# Shaping a nanobody against a BLUF domain

The target, a BLUF domain-containing protein from Cytophagales: MLSQLVYVSLRTSSCTEEEIQKILASCKRNNHDDDITGVLLYSKTHFVQYLEGAYKKIIALYDKIKEDQRHKNVVMITSGKLDSRIFPSWQMGARNFDGNDFDFKTQLAPNEREEFRSILSGNKHDANKTVDLMRKFFK

The starting nanobody: QVQLVESGGGLVQSGDSLRLSCTASGRSIRSLLMGWYRQAPGKRRELVADIIISGDTDYADSVKGRFTISRDNTKDTVYLQMNSLKPEDTAVYYCNAWSMDEPGEYWGKGTQVTVSS

Here is the predicted structure of the unmutated complex.
């Protein structure tokens, strides 16, 4: 069954830009092994990741992600059945959501900013609305 | 578009070394994550080694200590130094590149490595 999952977590201070590249390389290896696609949003303080794939595969990956020392306080925002992939060609896309190239505080509408801040706080959200919001970071 | 062209494959004996090269055109590899995959007949394509933008590397367990991946951004080339080759290393070796900023990935056409006992 095709499923999706979104989580938020706190980025540890030891997780440098080099460590983010290592995370993405690891995610790409999981795509090749388990047919998992998705995207990673990051800032100095947070990760928000969207995963899509077979239910058992994405849950197994999420269990491994929870043990990764490069972040902490991992909270699942939403999960559920998915009719078709949203990011089928993304090996694991990434965007800094609070950086020079994209700043969510200026590039999202006011209601979207508030929703994104609620996600960053660990609040549960509707799956479709969460995915639609994350798509705005990847055009 | 990025085009990847592998070279350096061939027929060698067990215990020999080979160096594979992968040259990119159309785009600098400075912003690309690069890797080598291999596929033996009747088997799935598997990761051999990868190298991130900073130069940090990772390897499949079966090749650790024998193979070394490296990159030369000035030549837009990625290398795989393969030492102490074994018959089980026989495969078509493929170069791979991708970027976290865009969808998709790029593959070379592959180069054959055959290791006889």
């Amino acid at each position: 069954m095709l499923s999706q999952l979104v989580y938020v977590s706190l980025r540890t201070s030891s997780c440098t830009e080099e460590e983010i590249q290592k995370i993405l390389a690891s995610c790409k290896r999981n795509n090749h092994d388990d047919d998992i696609t998705g995207v990673l949003l990051y800032s100095k303080t947070h990760f928000v990741q969207y995963l899509e794939g077979a239910y058992k595969k994405i849950i197994a990956l999420y269990d491994k992600i929870k043990e990764d020392q490069r972040h902490k306080n991992v909270v699942m925002i939403t999960s559920g059945k998915l009719d078709s992939r949203i990011f089928p060609s993304w090996q694991m896309g990434a965007r800094n959501f609070d950086g020079n190239d994209f700043d969510f505080k200026t590039q999202l509408a006011p209601n979207e900013r508030e929703e994104f801040r609620s996600i960053l706080s660990g609040n549960k959200h509707d799956a479709n609305k969460t995915v639609d919001l994350m798509r705005k970071f990847f055009k | 578009q990025v085009q990847l062209v592998e070279s350096g494959g061939g027929l060698v004996q067990s215990g020999d070394s080979l160096r594979l090269s992968c040259t990119a055109s159309g785009r600098s590899i400075r912003s690309l994550l690069m890797g080598w995959y291999r596929q033996a007949p009747g088997k799935r394509r598997e990761l051999v080694a990868d190298i991130i933008i900073s130069g940090d590397t990772d390897y499949a367990d079966s090749v650790k200590g024998r193979f070394t991946i490296s990159r030369d951004n000035t030549k837009d080339t990625v290398y795989l130094q393969m030492n102490s080759l074994k018959p089980e290393d026989t495969a078509v070796y493929y170069c791979n590149a991708w970027s976290m900023d865009e969808p998709g990935e790029y593959w070379g056409k592959g180069t054959q490595v055959t290791v006889s006992s």

The site has a helical stretch running from target E18 to D33, with target F138 nearby, and a loop and strand from target S89 to R95. Numbering is sequential along each chain, with no antibody scheme. All structures and binding changes here are computed, and none is confirmed by measurement.

Every edit is to the binder. Each mutant is made from the template, the best design so far, and is compared with it.

## CDR2 and CDR3 along the target helix

Problem: Should we expect I52M-type shape changes to matter? Take I52→M + D58→N + W98→V: does predicted binding stay intact or change?

Solution: It changes for the worse, and the starting design remains the template. There, I52 rests on target K22, D58 forms a salt bridge with target R29, and W98 covers target L24, A25 and K28. Valine offers far less surface and asparagine has no charge, but the mutant has no reliable pose to show which loss matters.

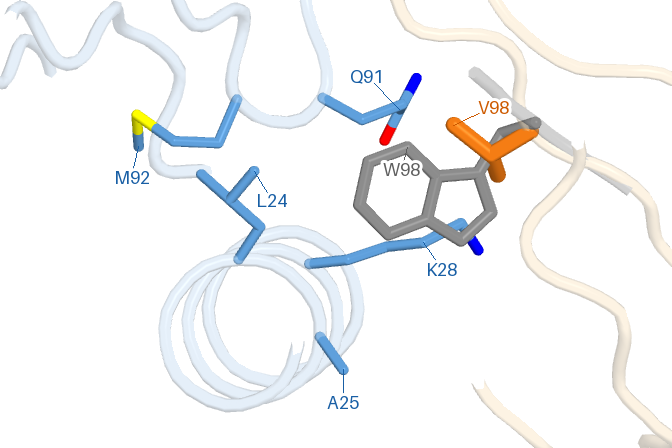
W98→V near target L24, A25 and K28, with the old side chain gray, the new one orange and target residues blue. Only one of the repeated predictions is pictured each time, with dashes for its possible hydrogen bonds; a bond that most other predictions lack is treated as absent in the text.

Problem: Is I52→M + D101→V likely to make the binder stickier?

Solution: No, it is predicted to be less sticky. Methionine replaces a compact contact on target K22 with a flexible chain, and valine cannot keep D101's salt bridge to target R95. The placement is uncertain, and either edit could be responsible.

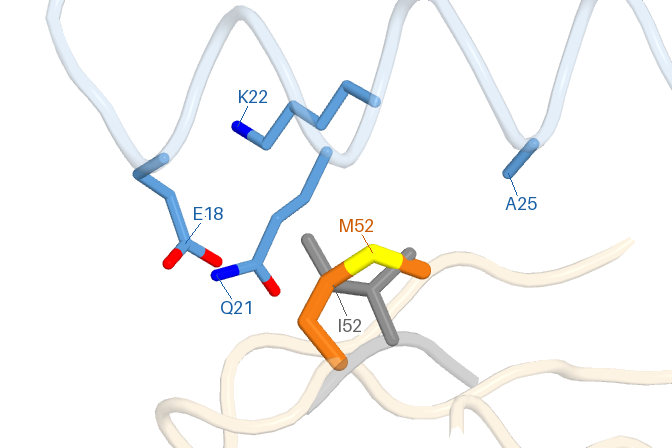
I52→M near target Q21, K22 and A25.

Problem: Up, down or flat: where does W98→R take predicted binding?

Solution: Down. No convincing pose emerges. This lone edit swaps the broad ring lying on target L24, A25 and K28 for a positive chain, which probably covers the patch poorly and may repel the lysine.

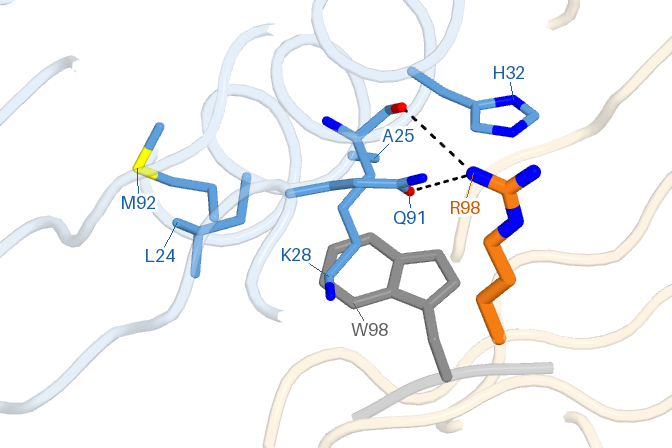
W98→R among target L24, A25, K28 and Q91.

Problem: Would you expect S54→N + D56→P + N96→S to help the binder engage?

Solution: No, it is expected to hinder engagement. In the template, S54 hydrogen-bonds to target E18, D56 pairs with target K22, and N96 hydrogen-bonds to target K28. Proline may strain CDR2 and serine may fall short of the lysine, though the model finds no dependable arrangement to check.

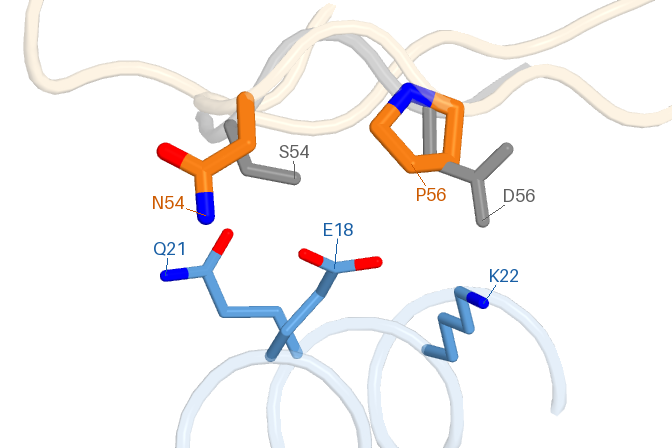
D56→P and S54→N beside target E18, Q21 and K22.

## The CDR3 turn and CDR1

Problem: Can you tell how predicted binding shifts, if at all, with D58→E + G104→A + E105→Q?

Solution: It shifts downward. The edits lengthen the partner of target R29, add a methyl group where the G104 backbone bonds to target S89, and neutralize the partner of target K28. Without a trustworthy pose, their effects cannot be separated.

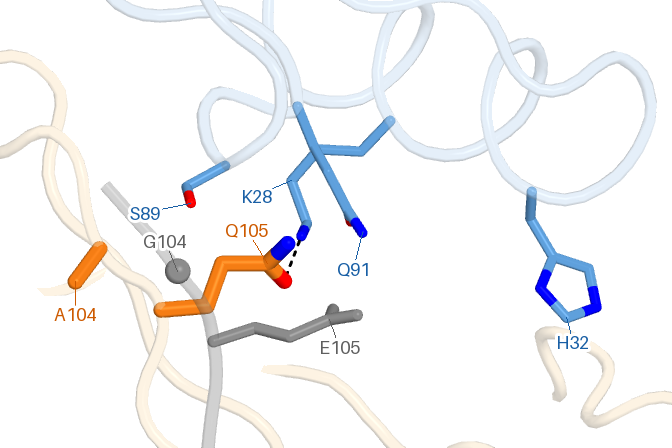
E105→Q and G104→A near target K28, S89 and Q91.

Problem: Should we expect G104→T to leave binding intact or change it?

Solution: The prediction changes for the worse. The template's G104 makes a backbone-to-backbone hydrogen bond with target S89, and the mutant has no clear placement. Glycine permits close approaches and unusual backbone angles, so any side chain here may be a burden.

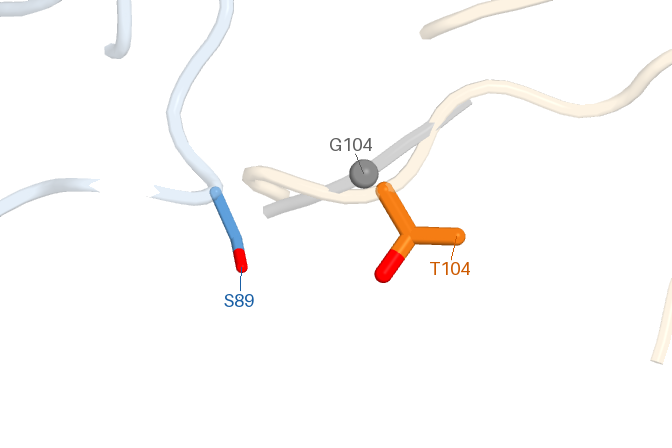
G104→T next to target S89.

Problem: Is L33→R + D58→N likely to make the binder stickier?

Solution: No, it is likely less sticky in the model, and the template stands. L33 only grazes target Q21 and A25. Arginine would bring positive charge toward a helix bearing target K28 and R29, just as D58→N gives up a salt bridge to the latter. With the pose unresolved, this is conjecture.

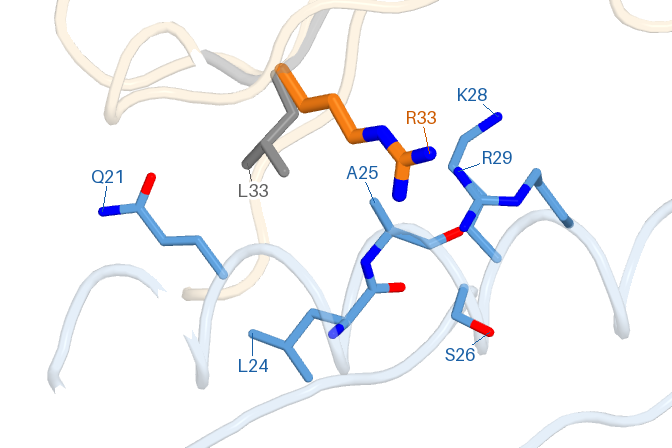
L33→R near target Q21, A25, K28 and R29.

## Around target E18, Q21 and the neighboring loop

Problem: Up, down or flat: what does D56→F do to predicted binding?

Solution: Up, and this mutant becomes the template. D56 forms a salt bridge with target K22 but also sits close to the like charge of target E18. F56 still packs on K22, although binder I52 loses its contact there. Removing the repulsion while laying a ring against the lysine's hydrocarbon stem apparently outweighs the lost bridge.

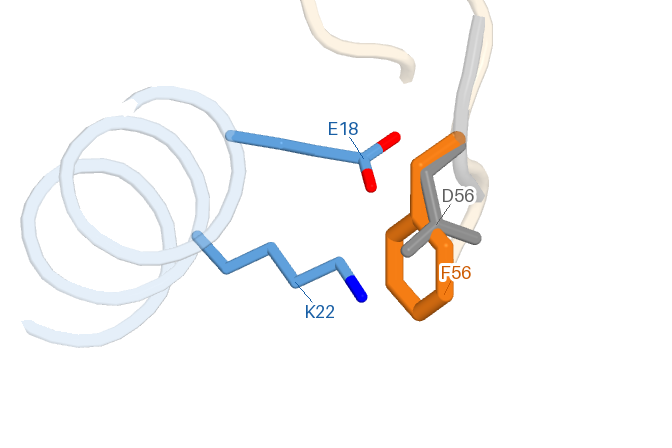
D56→F beside target E18 and K22.

Problem: Would you expect S54→G + P103→L to help the binder engage?

Solution: No, the prediction is that it hinders engagement. Glycine gives up S54's hydrogen bond and packing with target E18. L103 keeps proline's contact with target W90 and reaches F87 and F138, but leaves S89. The binder's G104 also loses its backbone bond to target S89, and M100 gains packing on target Q21 while losing it on A94. The new hydrophobic contacts seem not to repay these losses.

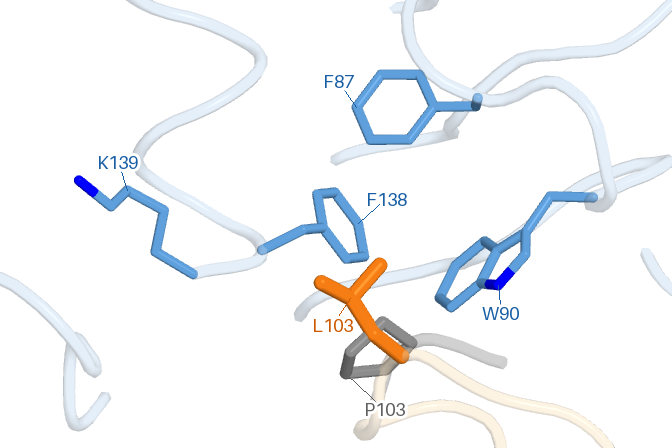
P103→L near target F87, W90 and F138.

Problem: How does computed binding shift, if at all, with L33→F + D101→E?

Solution: It shifts sharply upward, and both edits enter the template. Where L33 merely brushes target Q21, F33 packs against Q21, L24 and A25, though binder I53 stops packing on Q21. E101 keeps the same backbone hydrogen bond to target R95 as D101. The contacts point toward the ring filling space on the helix, but this pair does not isolate it.

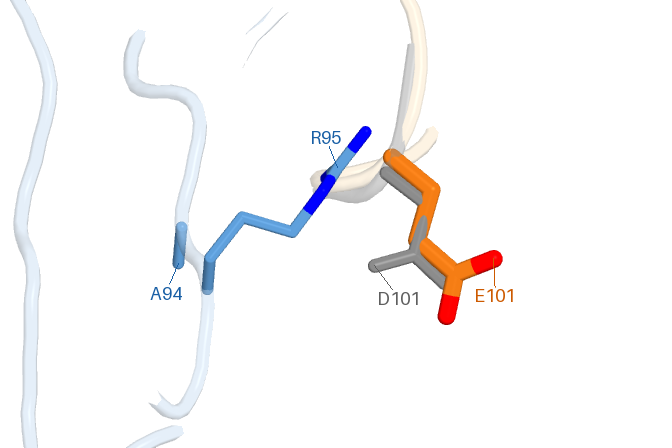
D101→E near target A94 and R95.

## Around target K28 and R29

Problem: Should we expect D58→Y + E101→D to leave binding intact or change it?

Solution: It changes for the better in the model, and the template takes both edits. Y58 packs on target R29 in place of a salt bridge, while binder 101 keeps its backbone bond to target R95. Framework R45 gains a backbone hydrogen bond with target H32, and N96 loses its bond to target K28. Position 58 evidently can do without a charge.

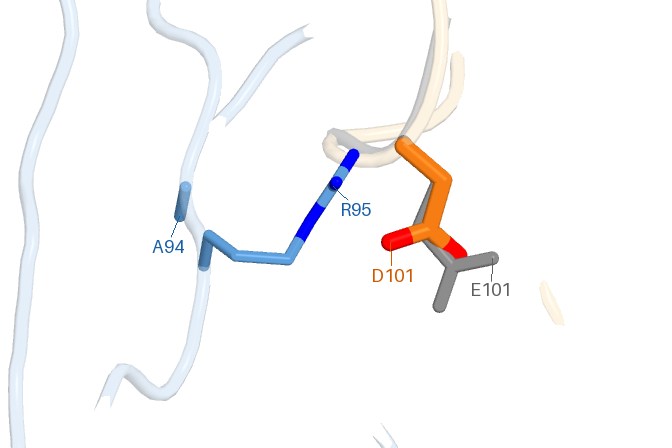
E101→D near target A94 and R95.

Problem: Is N96→K likely to make the binder stickier?

Solution: No, less sticky is the prediction. Both side chains have only marginal contact with target K28, yet the framework hydrogen bonds from Y37 to target K28 and from R45 to target H32 disappear. W98 gains contact with target A25. A longer, positive side chain near K28 may unsettle its surroundings.

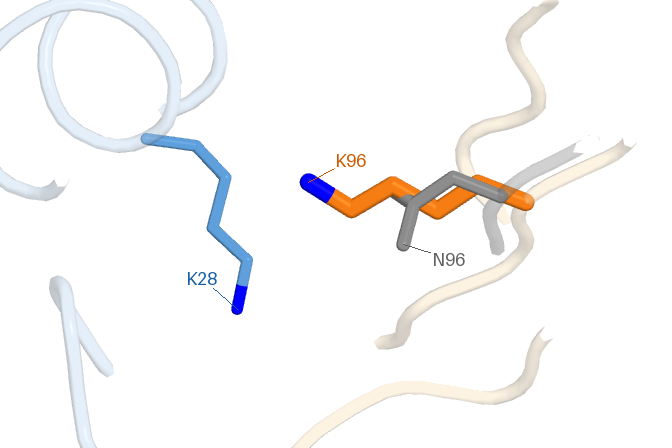
N96→K beside target K28.

Problem: Up, down or flat: where does D50→L + P103→T take modelled binding?

Solution: Far down, with no credible pose. Leucine cannot replace D50's salt bridge to target R29, and threonine lacks the rigid ring that P103 sets against target S89 and W90. Either loss, or both, could account for the drop.

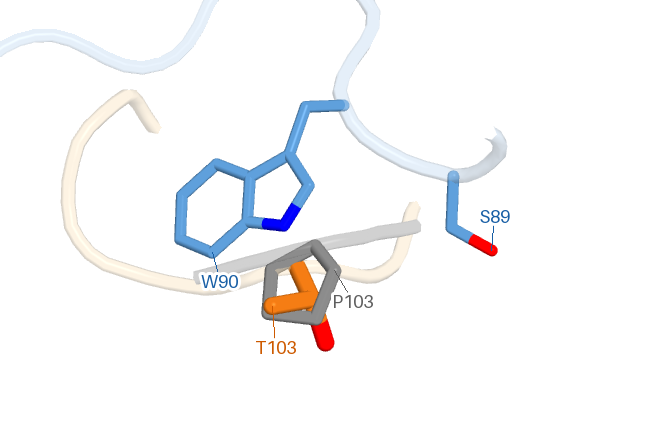
P103→T near target S89 and W90.

Problem: Would you expect W98→F to help the binder engage?

Solution: No, it is predicted to hinder engagement. F98 still packs on target K28 but no longer reaches L24, and a new contact between binder M100 and target Y42 does not compensate. Along with the valine and arginine mutants, this suggests that tryptophan's full breadth matters.

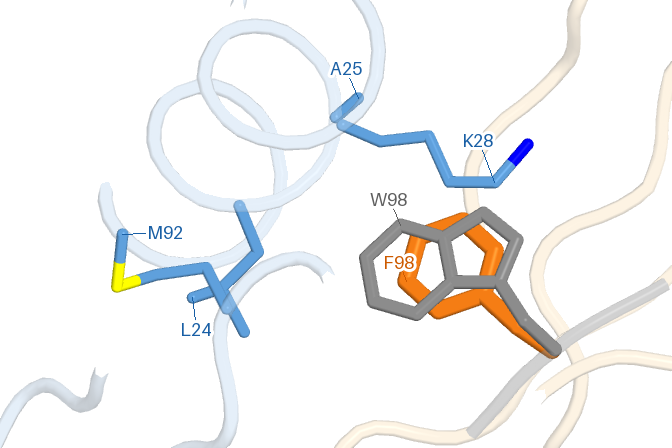
W98→F near target L24, A25 and K28.

Problem: Can you tell how predicted binding shifts with Y58→N + D101→A + E105→Q?

Solution: It shifts upward, and all three edits join the template. N58 still packs on target R29. A101 loses the backbone bond to target R95 and just skims W90. Q105 exchanges a salt bridge to target K28 for a hydrogen bond and keeps its packing on Q91, while binder S54 gains a hydrogen bond to target Q21. Neutral groups may cost less to strip of water, but no single edit can be credited. N58 and Q105 also appear in earlier losing mutants, so those results need not count against them.

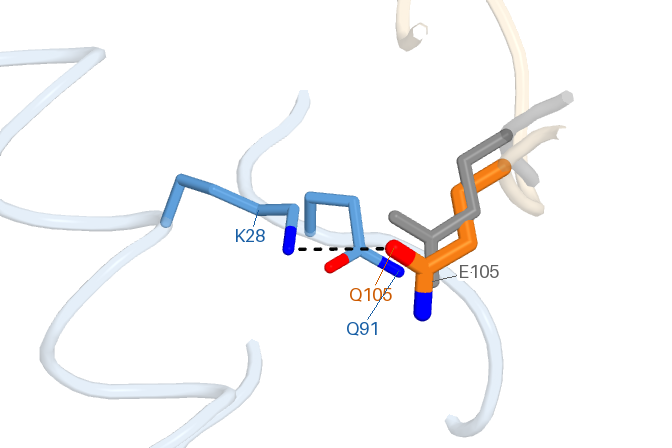
E105→Q beside target K28 and Q91.

Problem: Should we expect N58→D + Q105→D to leave binding intact or change it?

Solution: The predicted change is much for the worse. D105 forms a salt bridge with target K28 but leaves Q91, and D58 hardly meets target R29. Binder Y37 loses its hydrogen bond to K28, and W98 loses target Q91 while gaining A25. Matching charges seems a poor trade when the surrounding fit suffers.

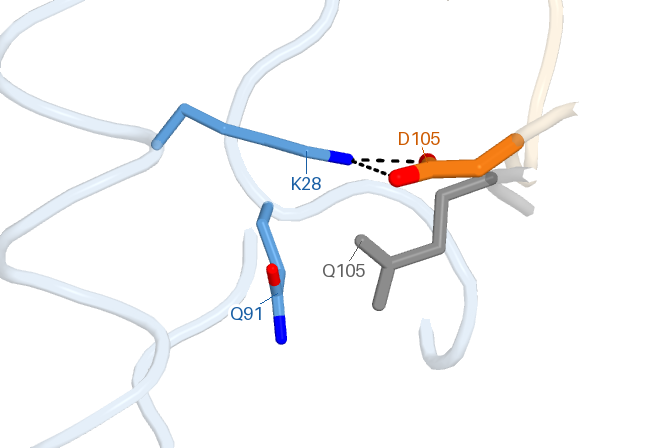
Q105→D beside target K28 and Q91.

## CDR1 against target Q21 and L24

Problem: Is F33→S likely to make the binder stickier?

Solution: No, it is predicted to be far less sticky. F33 packs on target Q21 and L24, whereas serine makes no lasting contact. The hydrogen bonds from binder I53 and S54 to target Q21 vanish too, despite new I53 packing there and a bond from N96 to target K28. This lone edit shows the ring's importance, perhaps also as a support for CDR2.

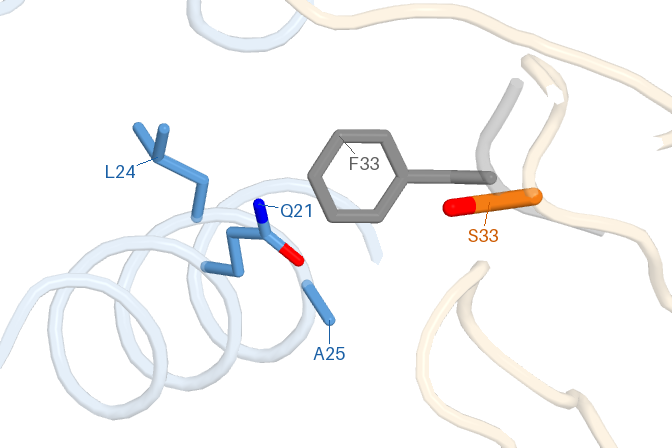
F33→S near target Q21, L24 and A25.

## What this target wants

The best design carries L33→F + D56→F + D58→N + D101→A + E105→Q. It has a confidently modelled interface and is predicted to bind far better than the start.

Its sequence: QVQLVESGGGLVQSGDSLRLSCTASGRSIRSLFMGWYRQAPGKRRELVADIIISGFTNYADSVKGRFTISRDNTKDTVYLQMNSLKPEDTAVYYCNAWSMAEPGQYWGKGTQVTVSS

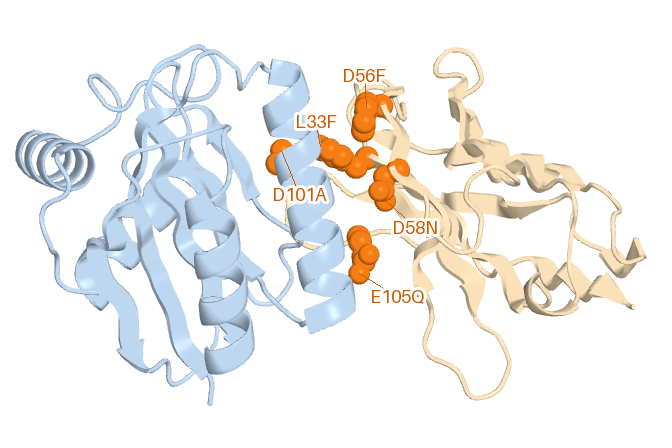
The final complex, with the target pale blue, the binder pale orange and side chains that differ from the start as orange spheres.

The predictions favor aromatic side chains along the target helix: binder F33 on Q21 and L24, F56 on K22, and W98 on L24, K28 and Q91. Single edits support each of these choices.

They also favor glycine at binder 104, whose backbone bonds to target S89. Binder M100 packs on target L24 and bonds to the A94 backbone, but is never varied. Binder P103 on target W90, S54 on target E18 and Q21, and D50 paired with target R29 look worth keeping, although they are changed only alongside other edits.

Elsewhere around target K28 and R29, the best model uses neutral polar groups at binder 58 and 105, supported by framework Y37 and L47, and it needs no acid at binder 101. The predictions discourage shrinking the rings at binder 33 and 98, placing positive charge at 96 or 98, leaving an acid at 56 beside target E18, and adding salt bridges at the expense of packing.